The target is a cytoplasmic protein from a Candidatus Melainabacteria bacterium. Its binding site is mostly helical, with hydrophobic surfaces bordered by loops that carry charged residues.

Target sequence: MFFLRMMDGDIKTDTAMDHLPAECSKCKRPLCLRQKVMNLTVGNVDELFCLECLGQESDRKAVEVLLTLKGYALSRECFSKEWRRYTTVDDCPDRLGCCPEQCFSQP

The starting design is a 72-residue minibinder with three helices: GPSRAERRLRRRIARHAIRTLRRLARIIRRNRRRNPEVARFFAEVYRDFLRALRGVRRGDSLEDVLSHLIGQ

Backbone model:
């Protein structure tokens, strides 16, 4: 006997982001879904980097990298669909150590 | 014609796009049968980078090409 509640918990469809590395290739910090999307917008696939490490390479603050790459992600339907899987700041796994205000701000 | 610095940048963009396409193709092949929705997503990303590569080879403006690659 299968109820929707149990089937939903047992039958999970992999998201595309689960097929990308889970950690920053430089500092090993865990990457959230949105950081993975942002890495894809710039062609990072096999090695991904957190916002801080991306910023170090271009001499920019993490929040500046976020605002730029968020804009790119939201401009393309495939990326924006993945971006919007986080609906509130409560979905963010690192809301104390990242940029939640800018990440969840309205355009 | 375009400057030597511009030609070097175009070659770097093209090489980056080619590497990205190869990596995406691998993920697409791995998922085509088992996870077709995942493969479809990466196929959309693949098409984006392919368009950018074609733009570079065609001589499109760097602004237009970079709108699809965004490597800074």
């Amino acid at each position: 006997m299968f109820f929707l509640r149990m089937m939903d918990g047992d039958i999970k469809t992999d998201t595309a982001m689960d097929h990308l590395p889970a950690e920053c290739s430089k500092c090993k910090r865990p990457l959230c879904l949105r950081q993975k999307v942002m890495n894809l917008t710039v062609g990072n696939v096999d090695e991904l980097f957190c916002l801080e490490c991306l910023g170090q390479e271009s001499d920019r603050k993490a929040v500046e990298v976020l605002l730029t790459l968020k804009g790119y992600a939201l401009s393309r339907e495939c990326f924006s669909k993945e971006w919007r899987r986080y609906t509130t700041v409560d979905d963010c796994p690192d809301r104390l150590g990242c940029c939640p205000e800018q990440c969840f701000s309205q355009p | 014609g375009p400057s030597r610095a511009e030609r070097r940048l175009r070659r770097r963009i093209a090489r980056h796009a080619i590497r990205t396409l190869r990596r995406l193709a691998r993920i697409i092949r791995r998922n085509r049968r088992r996870n077709p929705e995942v493969a479809r997503f990466f196929a959309e990303v693949y098409r984006d980078f392919l368009r950018a590569l074609r733009g570079v080879r065609r001589g499109d403006s760097l602004e237009d090409v970079l709108s699809h690659l965004i490597g800074q």

Binder helix 1 runs along the target's Val42 to Asp46, helix 2 covers the target surface around Ala16, Leu40 and Phe79, and helix 3 touches target Tyr72. All structures and outcomes here are computed rather than measured, with each effect judged by comparing predicted interfaces. Each mutant is built on the current lead, initially the starting design.

## Mutant 1: E37S and V45G

Problem: In binder helix 2, Glu37 has no lasting contact, while Val45 rests on target Phe79. The E37S/V45G mutant and the current lead are predicted to bind about equally. True or false?

Solution: False; predicted binding is far worse, and the lead stays. No reliable pose emerges. Glycine may both remove a hydrophobic contact and loosen the helix, though its effect is not isolated.

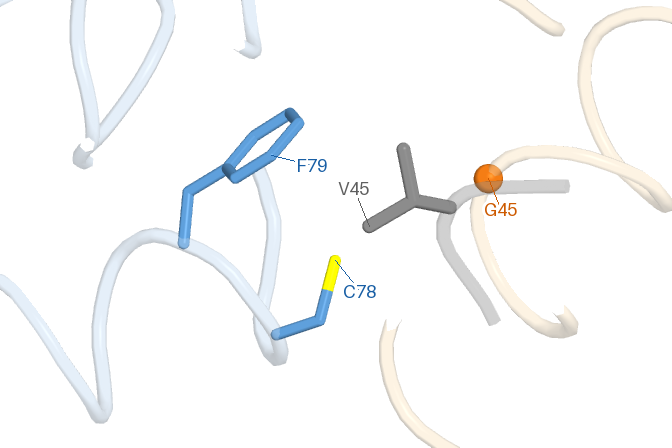
V45G near target Cys78 and Phe79, with the old side chain gray, the new one orange and target residues blue. In every panel, a dashed line is a polar contact in that particular model; only those that persist from model to model count as bonds in the text.

## Mutant 2: L24A and F41Y

Problem: Binder Leu24 touches target Val45, and binder Phe41 nestles among target Ala16, Met17, Leu40, Cys78 and Glu82. Which label fits L24A with F41Y: beneficial, detrimental or neutral?

Solution: Strongly detrimental in the prediction, so both are dropped. The binder cannot be placed with confidence. Alanine may be too short, or tyrosine's hydroxyl may fit poorly in a largely nonpolar pocket.

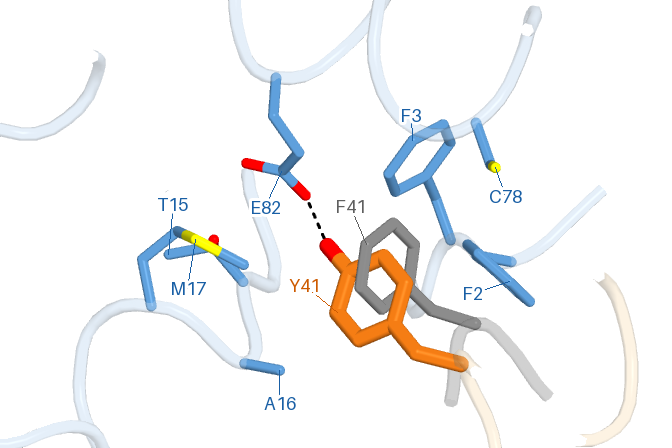
F41Y with target residues including Ala16, Met17, Cys78 and Glu82.

## Mutant 3: R23L and I70V

Problem: Binder Arg23 lies against target Val45 and forms a salt bridge with target Asp46; binder Ile70 touches target Tyr72. Is the R23L/I70V mutant worse at binding than the current lead?

Solution: No, they are predicted to be comparable, and the lead stays. Leu23 keeps the packing, while Val70 still touches Tyr72 and adds a backbone hydrogen bond to target Ser75. The salt bridges from binder Arg23 and Arg26 to Asp46 disappear, so they seem dispensable or compensated.

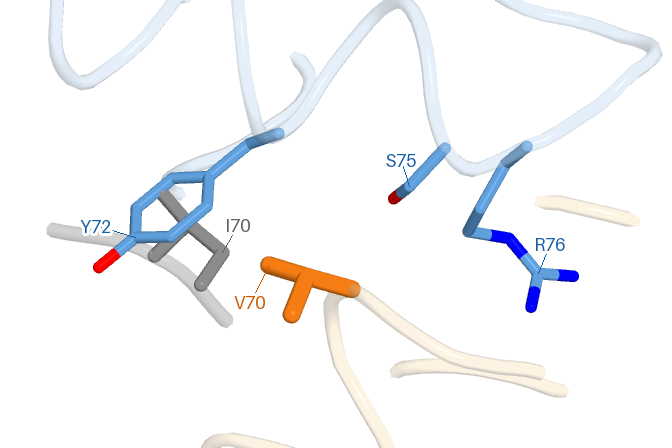
I70V near target Tyr72, Ser75 and Arg76, with the old binder laid onto the new pose.

## Mutant 4: L24N and D48V

Problem: Binder Leu24 meets target Val45, and binder Asp48 pairs with target Arg76. Would L24N with D48V change binding?

Solution: Yes, it is predicted to be far weaker, and the pair is discarded. With no dependable pose, the cause is uncertain, but polar asparagine plausibly makes a poor partner for valine.

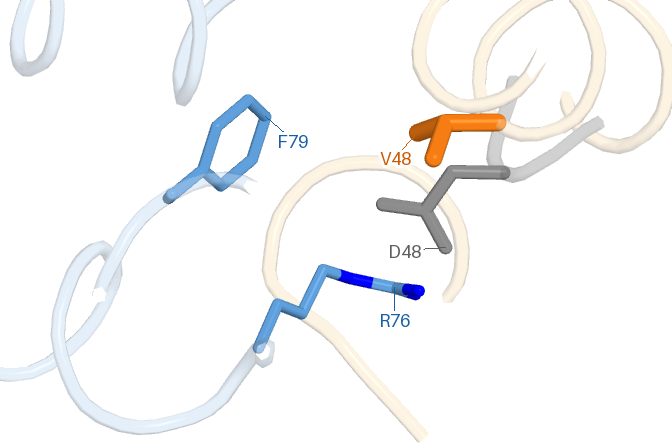
D48V beside target Arg76 and Phe79.

## Mutant 5: T20I and F42K

Problem: Binder Thr20 hydrogen-bonds to the backbone of target Gly43, and binder Phe42 covers target Ala16, Leu20 and Leu40. What is your call on T20I with F42K: keep, cut or indifferent?

Solution: Cut; predicted binding worsens greatly. No convincing complex forms. Isoleucine lacks threonine's hydroxyl, and lysine brings charge to a hydrophobic patch, so either could be responsible.

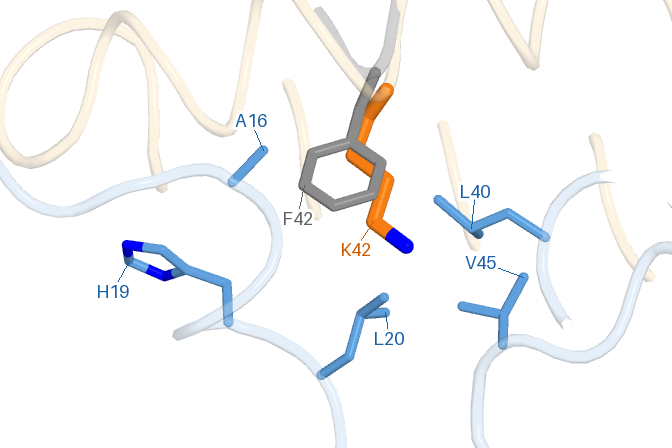
F42K near target Ala16, Leu20 and Leu40, with the mutant laid onto the earlier design's pose.

## Mutant 6: T20V and V38M

Problem: Binder Thr20 bonds to target Gly43, while binder Val38 sits against target Ala16 and His19. The claim is that T20V with V38M leaves predicted binding about equal. True or false?

Solution: False; the mutant is predicted to bind far worse and is set aside. Both new side chains keep their neighbors, but Val20 cannot make the hydrogen bond, and binder Asn31 loses its own to target His19. The missing hydroxyl or methionine's bulk could explain the drop.

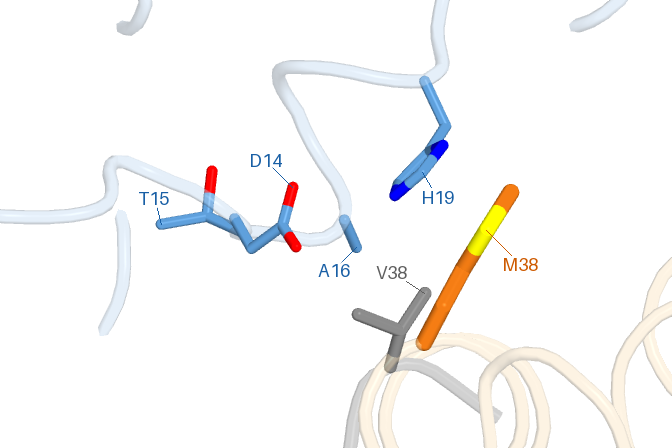
V38M beside target Asp14, Thr15, Ala16 and His19.

## Mutant 7: V65P and H68M

Problem: In binder helix 3, Val65 has no stable contact and His68 only grazes target Arg76. Is V65P with H68M beneficial, detrimental or neutral?

Solution: Beneficial in the prediction, and this becomes the current lead. Pro65 settles against target Thr41, Leu69 and Tyr72, and Met68 against target Arg60, Val65, Thr68 and Leu69. Target Tyr72 loses binder Ile70 but gains hydrogen bonds from binder Asp48 and Glu63. Broader hydrophobic packing probably explains the gain, which belongs to the pair.

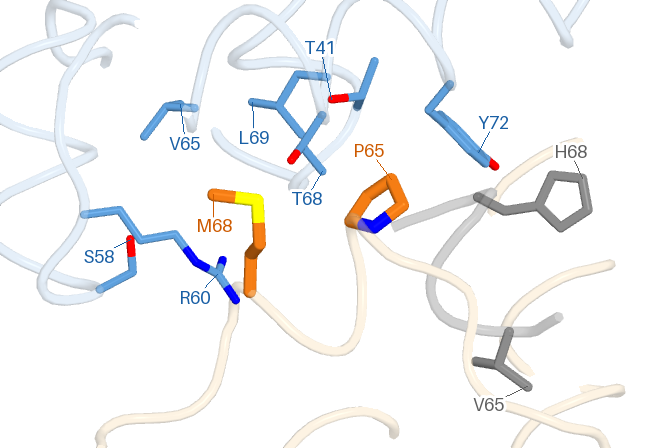
H68M and V65P near target Thr41, Arg60, Val65, Thr68, Leu69 and Tyr72, with the old binder laid onto the new pose.

## Mutant 8: E63D and P65V

Problem: Glu63, in a binder loop, hydrogen-bonds to target Tyr72, and binder Pro65 contacts target Thr41, Leu69 and Tyr72. Does the E63D/P65V mutant bind worse than the current lead?

Solution: Yes, it is predicted to be worse, so the lead holds. The shorter Asp63 loses contact, Val65 merely brushes the target, and binder Met68 leaves target Thr68 and Leu69. Proline may help seat helix 3, though glutamate's reach could also matter.

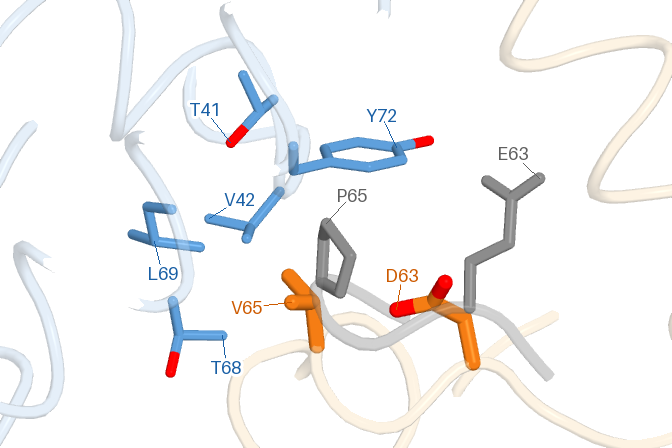
P65V and E63D with target Thr41, Val42, Thr68, Leu69 and Tyr72.

## Mutant 9: F41N and P65L

Problem: Binder Phe41 fills the pocket around target Met17, Leu40 and Cys78, and binder Pro65 meets target Thr41, Leu69 and Tyr72. Would the F41N/P65L mutant bind any differently?

Solution: Yes, far more weakly as modelled, and it is dropped. Asn41 touches target Ala16 and hydrogen-bonds to target Glu82 but gives up the rest of the pocket. Leu65 still lies against target Thr68, Leu69 and Tyr72, making the lost aromatic ring the likelier cause.

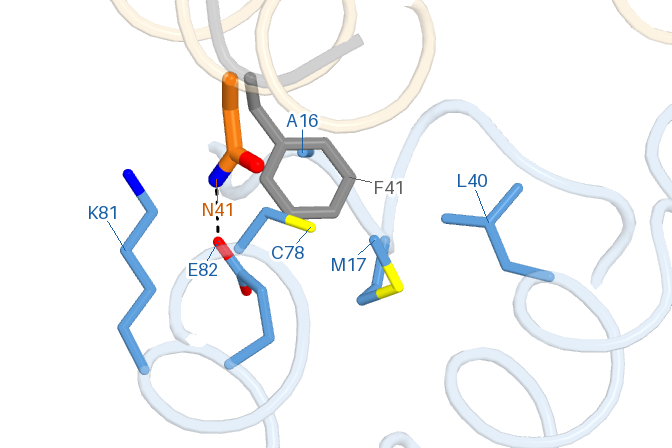
F41N among target Ala16, Met17, Leu40, Cys78, Lys81 and Glu82.

## Mutant 10: N31Y and Q72N

Problem: Asn31, in binder helix 1, hydrogen-bonds to target His19, while the binder's terminal Gln72 has no settled partner. For N31Y with Q72N, do you say keep, cut or indifferent?

Solution: Keep; predicted binding improves, giving a new current lead. Tyr31 retains a hydrogen bond to His19 and also packs against it, and binder Arg51 gains contact with target Arg76. Asn72 stays unengaged, so tyrosine's added surface is the likelier contributor, though it is not tested alone.

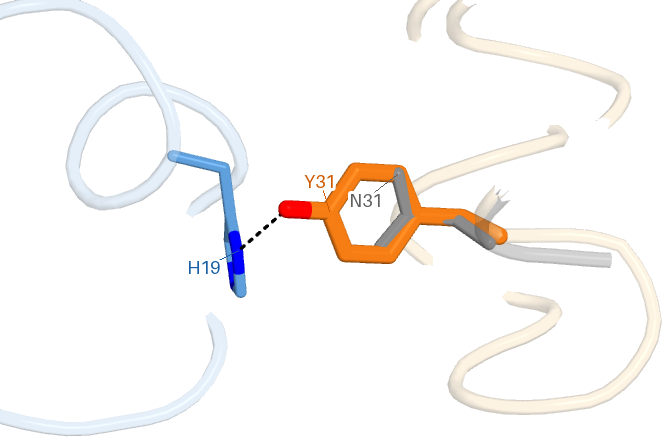
N31Y beside target His19.

## Mutant 11: N35D and L66F

Problem: Binder loop residue Asn35 hydrogen-bonds to target Asp14, and binder Leu66 has no regular contact. The N35D/L66F mutant is expected to bind about as well as the current lead. True or false?

Solution: True, the predictions are about equal, and the lead stays. Phe66 finds no partner, and Asp35 trades the bond for a like charge near Asp14. Perhaps the loop is flexible or solvated enough to tolerate this.

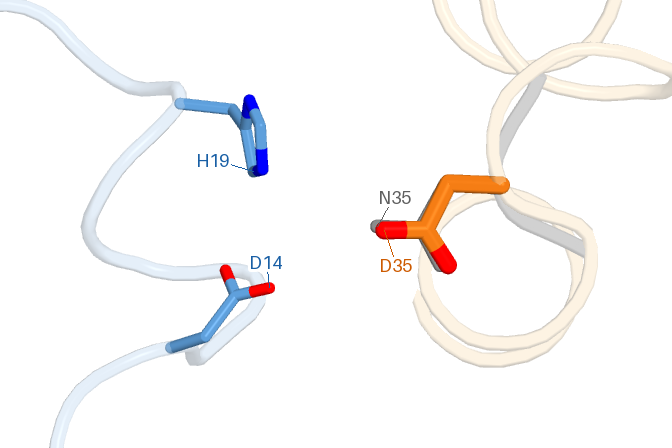
N35D near target Asp14 and His19.

## Mutant 12: D48V and R51E

Problem: In binder helix 2, Asp48 and Arg51 both hydrogen-bond to target Tyr72 and adjoin target Arg76, where Asp48 forms a salt bridge. Would you label D48V with R51E beneficial, detrimental or neutral?

Solution: Neutral as computed, and neither is carried forward. Val48 only skims the target and Glu51 disengages. Binder Glu63 takes up a salt bridge with Arg76, which may compensate.

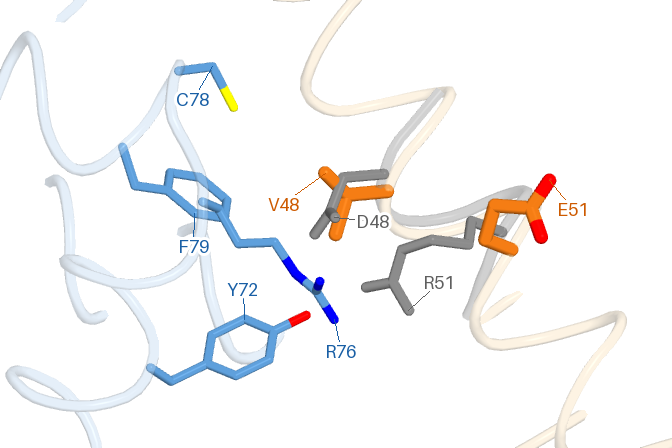
D48V and R51E with target Tyr72, Arg76, Cys78 and Phe79.

## Mutant 13: T20A and D48V

Problem: Binder Thr20 bonds to target Gly43, and binder Asp48 to target Tyr72 and Arg76. Is the T20A/D48V mutant worse at binding than the current lead?

Solution: Yes, it is predicted to be worse, and the lead remains. Ala20 touches Gly43 without a hydrogen bond, and Val48 makes only glancing contact. Since the previous mutant tolerates D48V, suspicion falls on the lost hydroxyl, although that mutant also gains a salt bridge.

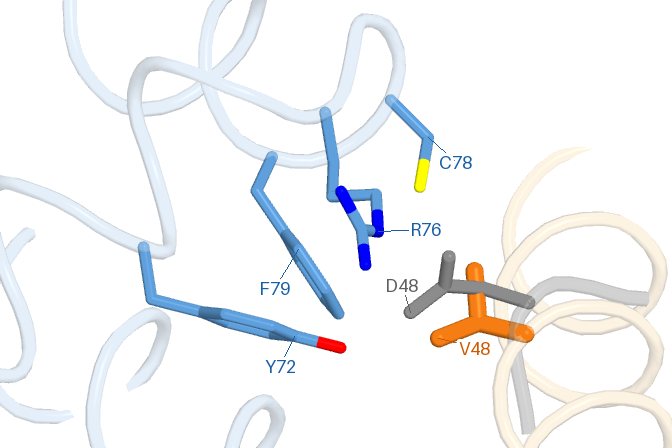
D48V beside target Tyr72, Arg76, Cys78 and Phe79.

## Mutant 14: V38A and D48V

Problem: Binder Val38 touches target Ala16 and His19, and binder Asp48 engages target Tyr72 and Arg76. Would V38A with D48V alter binding?

Solution: No, predicted binding is essentially unchanged, and the lead stays. Ala38 keeps Ala16, binder Asn35 gains hydrogen bonds to target His19 and the Asp14 backbone, and Val48 again hardly reaches the target. The bonds made by Asp48 appear dispensable here.

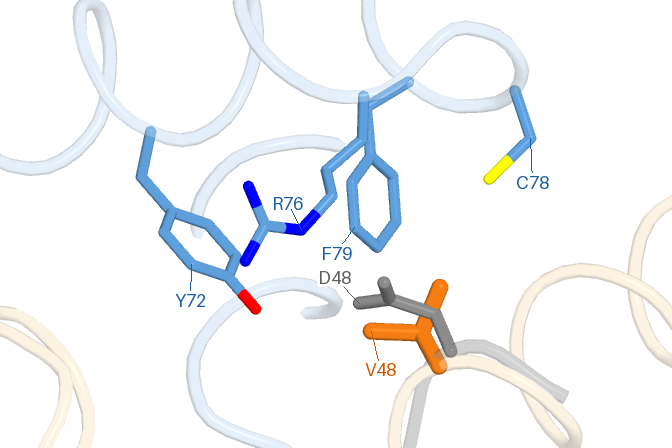
D48V near target Tyr72, Arg76, Cys78 and Phe79.

## Mutant 15: H16P and F42I

Problem: Binder His16 hydrogen-bonds to the backbone of target Val42, and binder Phe42 rests on target Ala16, Leu20 and Leu40. What is the call on H16P with F42I: keep, cut or indifferent?

Solution: Cut; predicted binding falls sharply. Pro16 loses contact, Ile42 meets target Val45 instead of the old patch, and binder Thr20 loses its bond to target Gly43. Proline may distort helix 1, and isoleucine may cover too little surface.

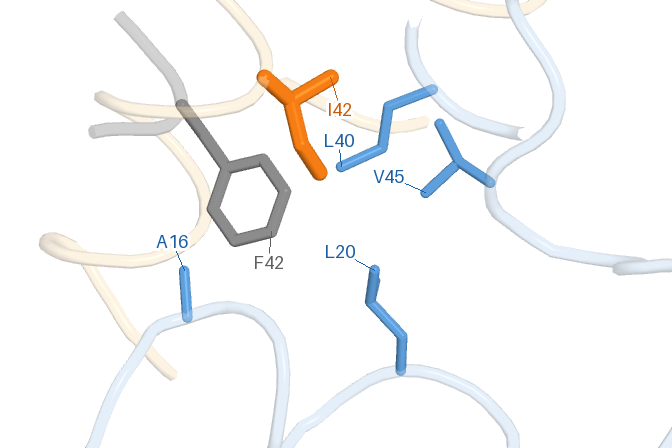
F42I with target Ala16, Leu20, Leu40 and Val45.

## Mutant 16: I27L and N35D

Problem: Binder Ile27 leans on target Val45, and binder Asn35 bonds to target Asp14. The I27L/N35D mutant roughly matches the current lead in predicted binding. True or false?

Solution: True, they are predicted to bind about equally, and the lead stays. Leu27 preserves the contact with Val45, as a similar hydrophobic side chain might, while Asp35 just grazes target His19. The bond to Asp14 again seems to matter little.

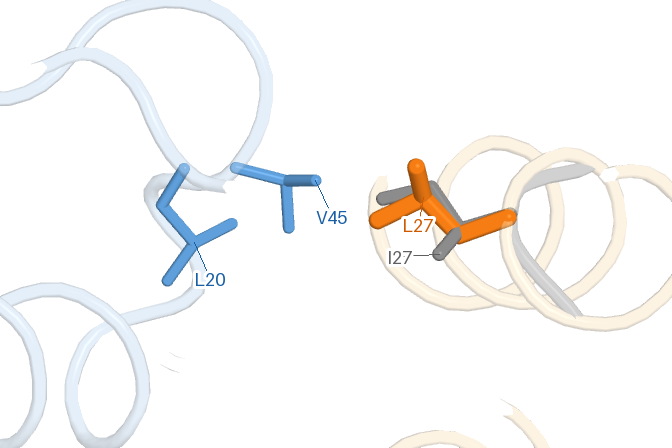
I27L beside target Leu20 and Val45.

## What the target wants

The best design overall is mutant 10, which carries N31Y, V65P, H68M and Q72N and is predicted to bind far better than the start.

Final sequence: GPSRAERRLRRRIARHAIRTLRRLARIIRRYRRRNPEVARFFAEVYRDFLRALRGVRRGDSLEDPLSMLIGN

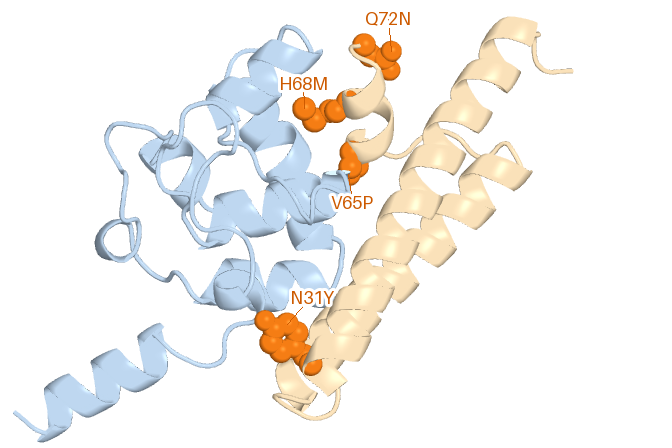
The final complex, with the target pale blue, the binder pale orange and side chains that differ from the start as orange spheres.

Because the substitutions come in pairs, advice on single positions is inferred. In binder helix 1, the predictions favor His16 and Thr20 for hydrogen bonds to the target backbone, hydrophobic Leu24 against target Val45, and Tyr31 against target His19. In helix 2, they favor aromatic Phe41 and Phe42 over the target's Ala16 and Leu40, with binder Val45 on target Phe79. In helix 3, they favor Pro65 and Met68 on the surface around target Leu69, with binder Glu63 reaching target Tyr72.

The predictions tolerate losing the polar contacts at binder positions 23, 35, 48 and 51, and accept alanine at 38. They disfavor mutants that remove the hydroxyl at 20, replace either central phenylalanine, shrink Leu24 or make it polar, or put proline at 16 or glycine at 45.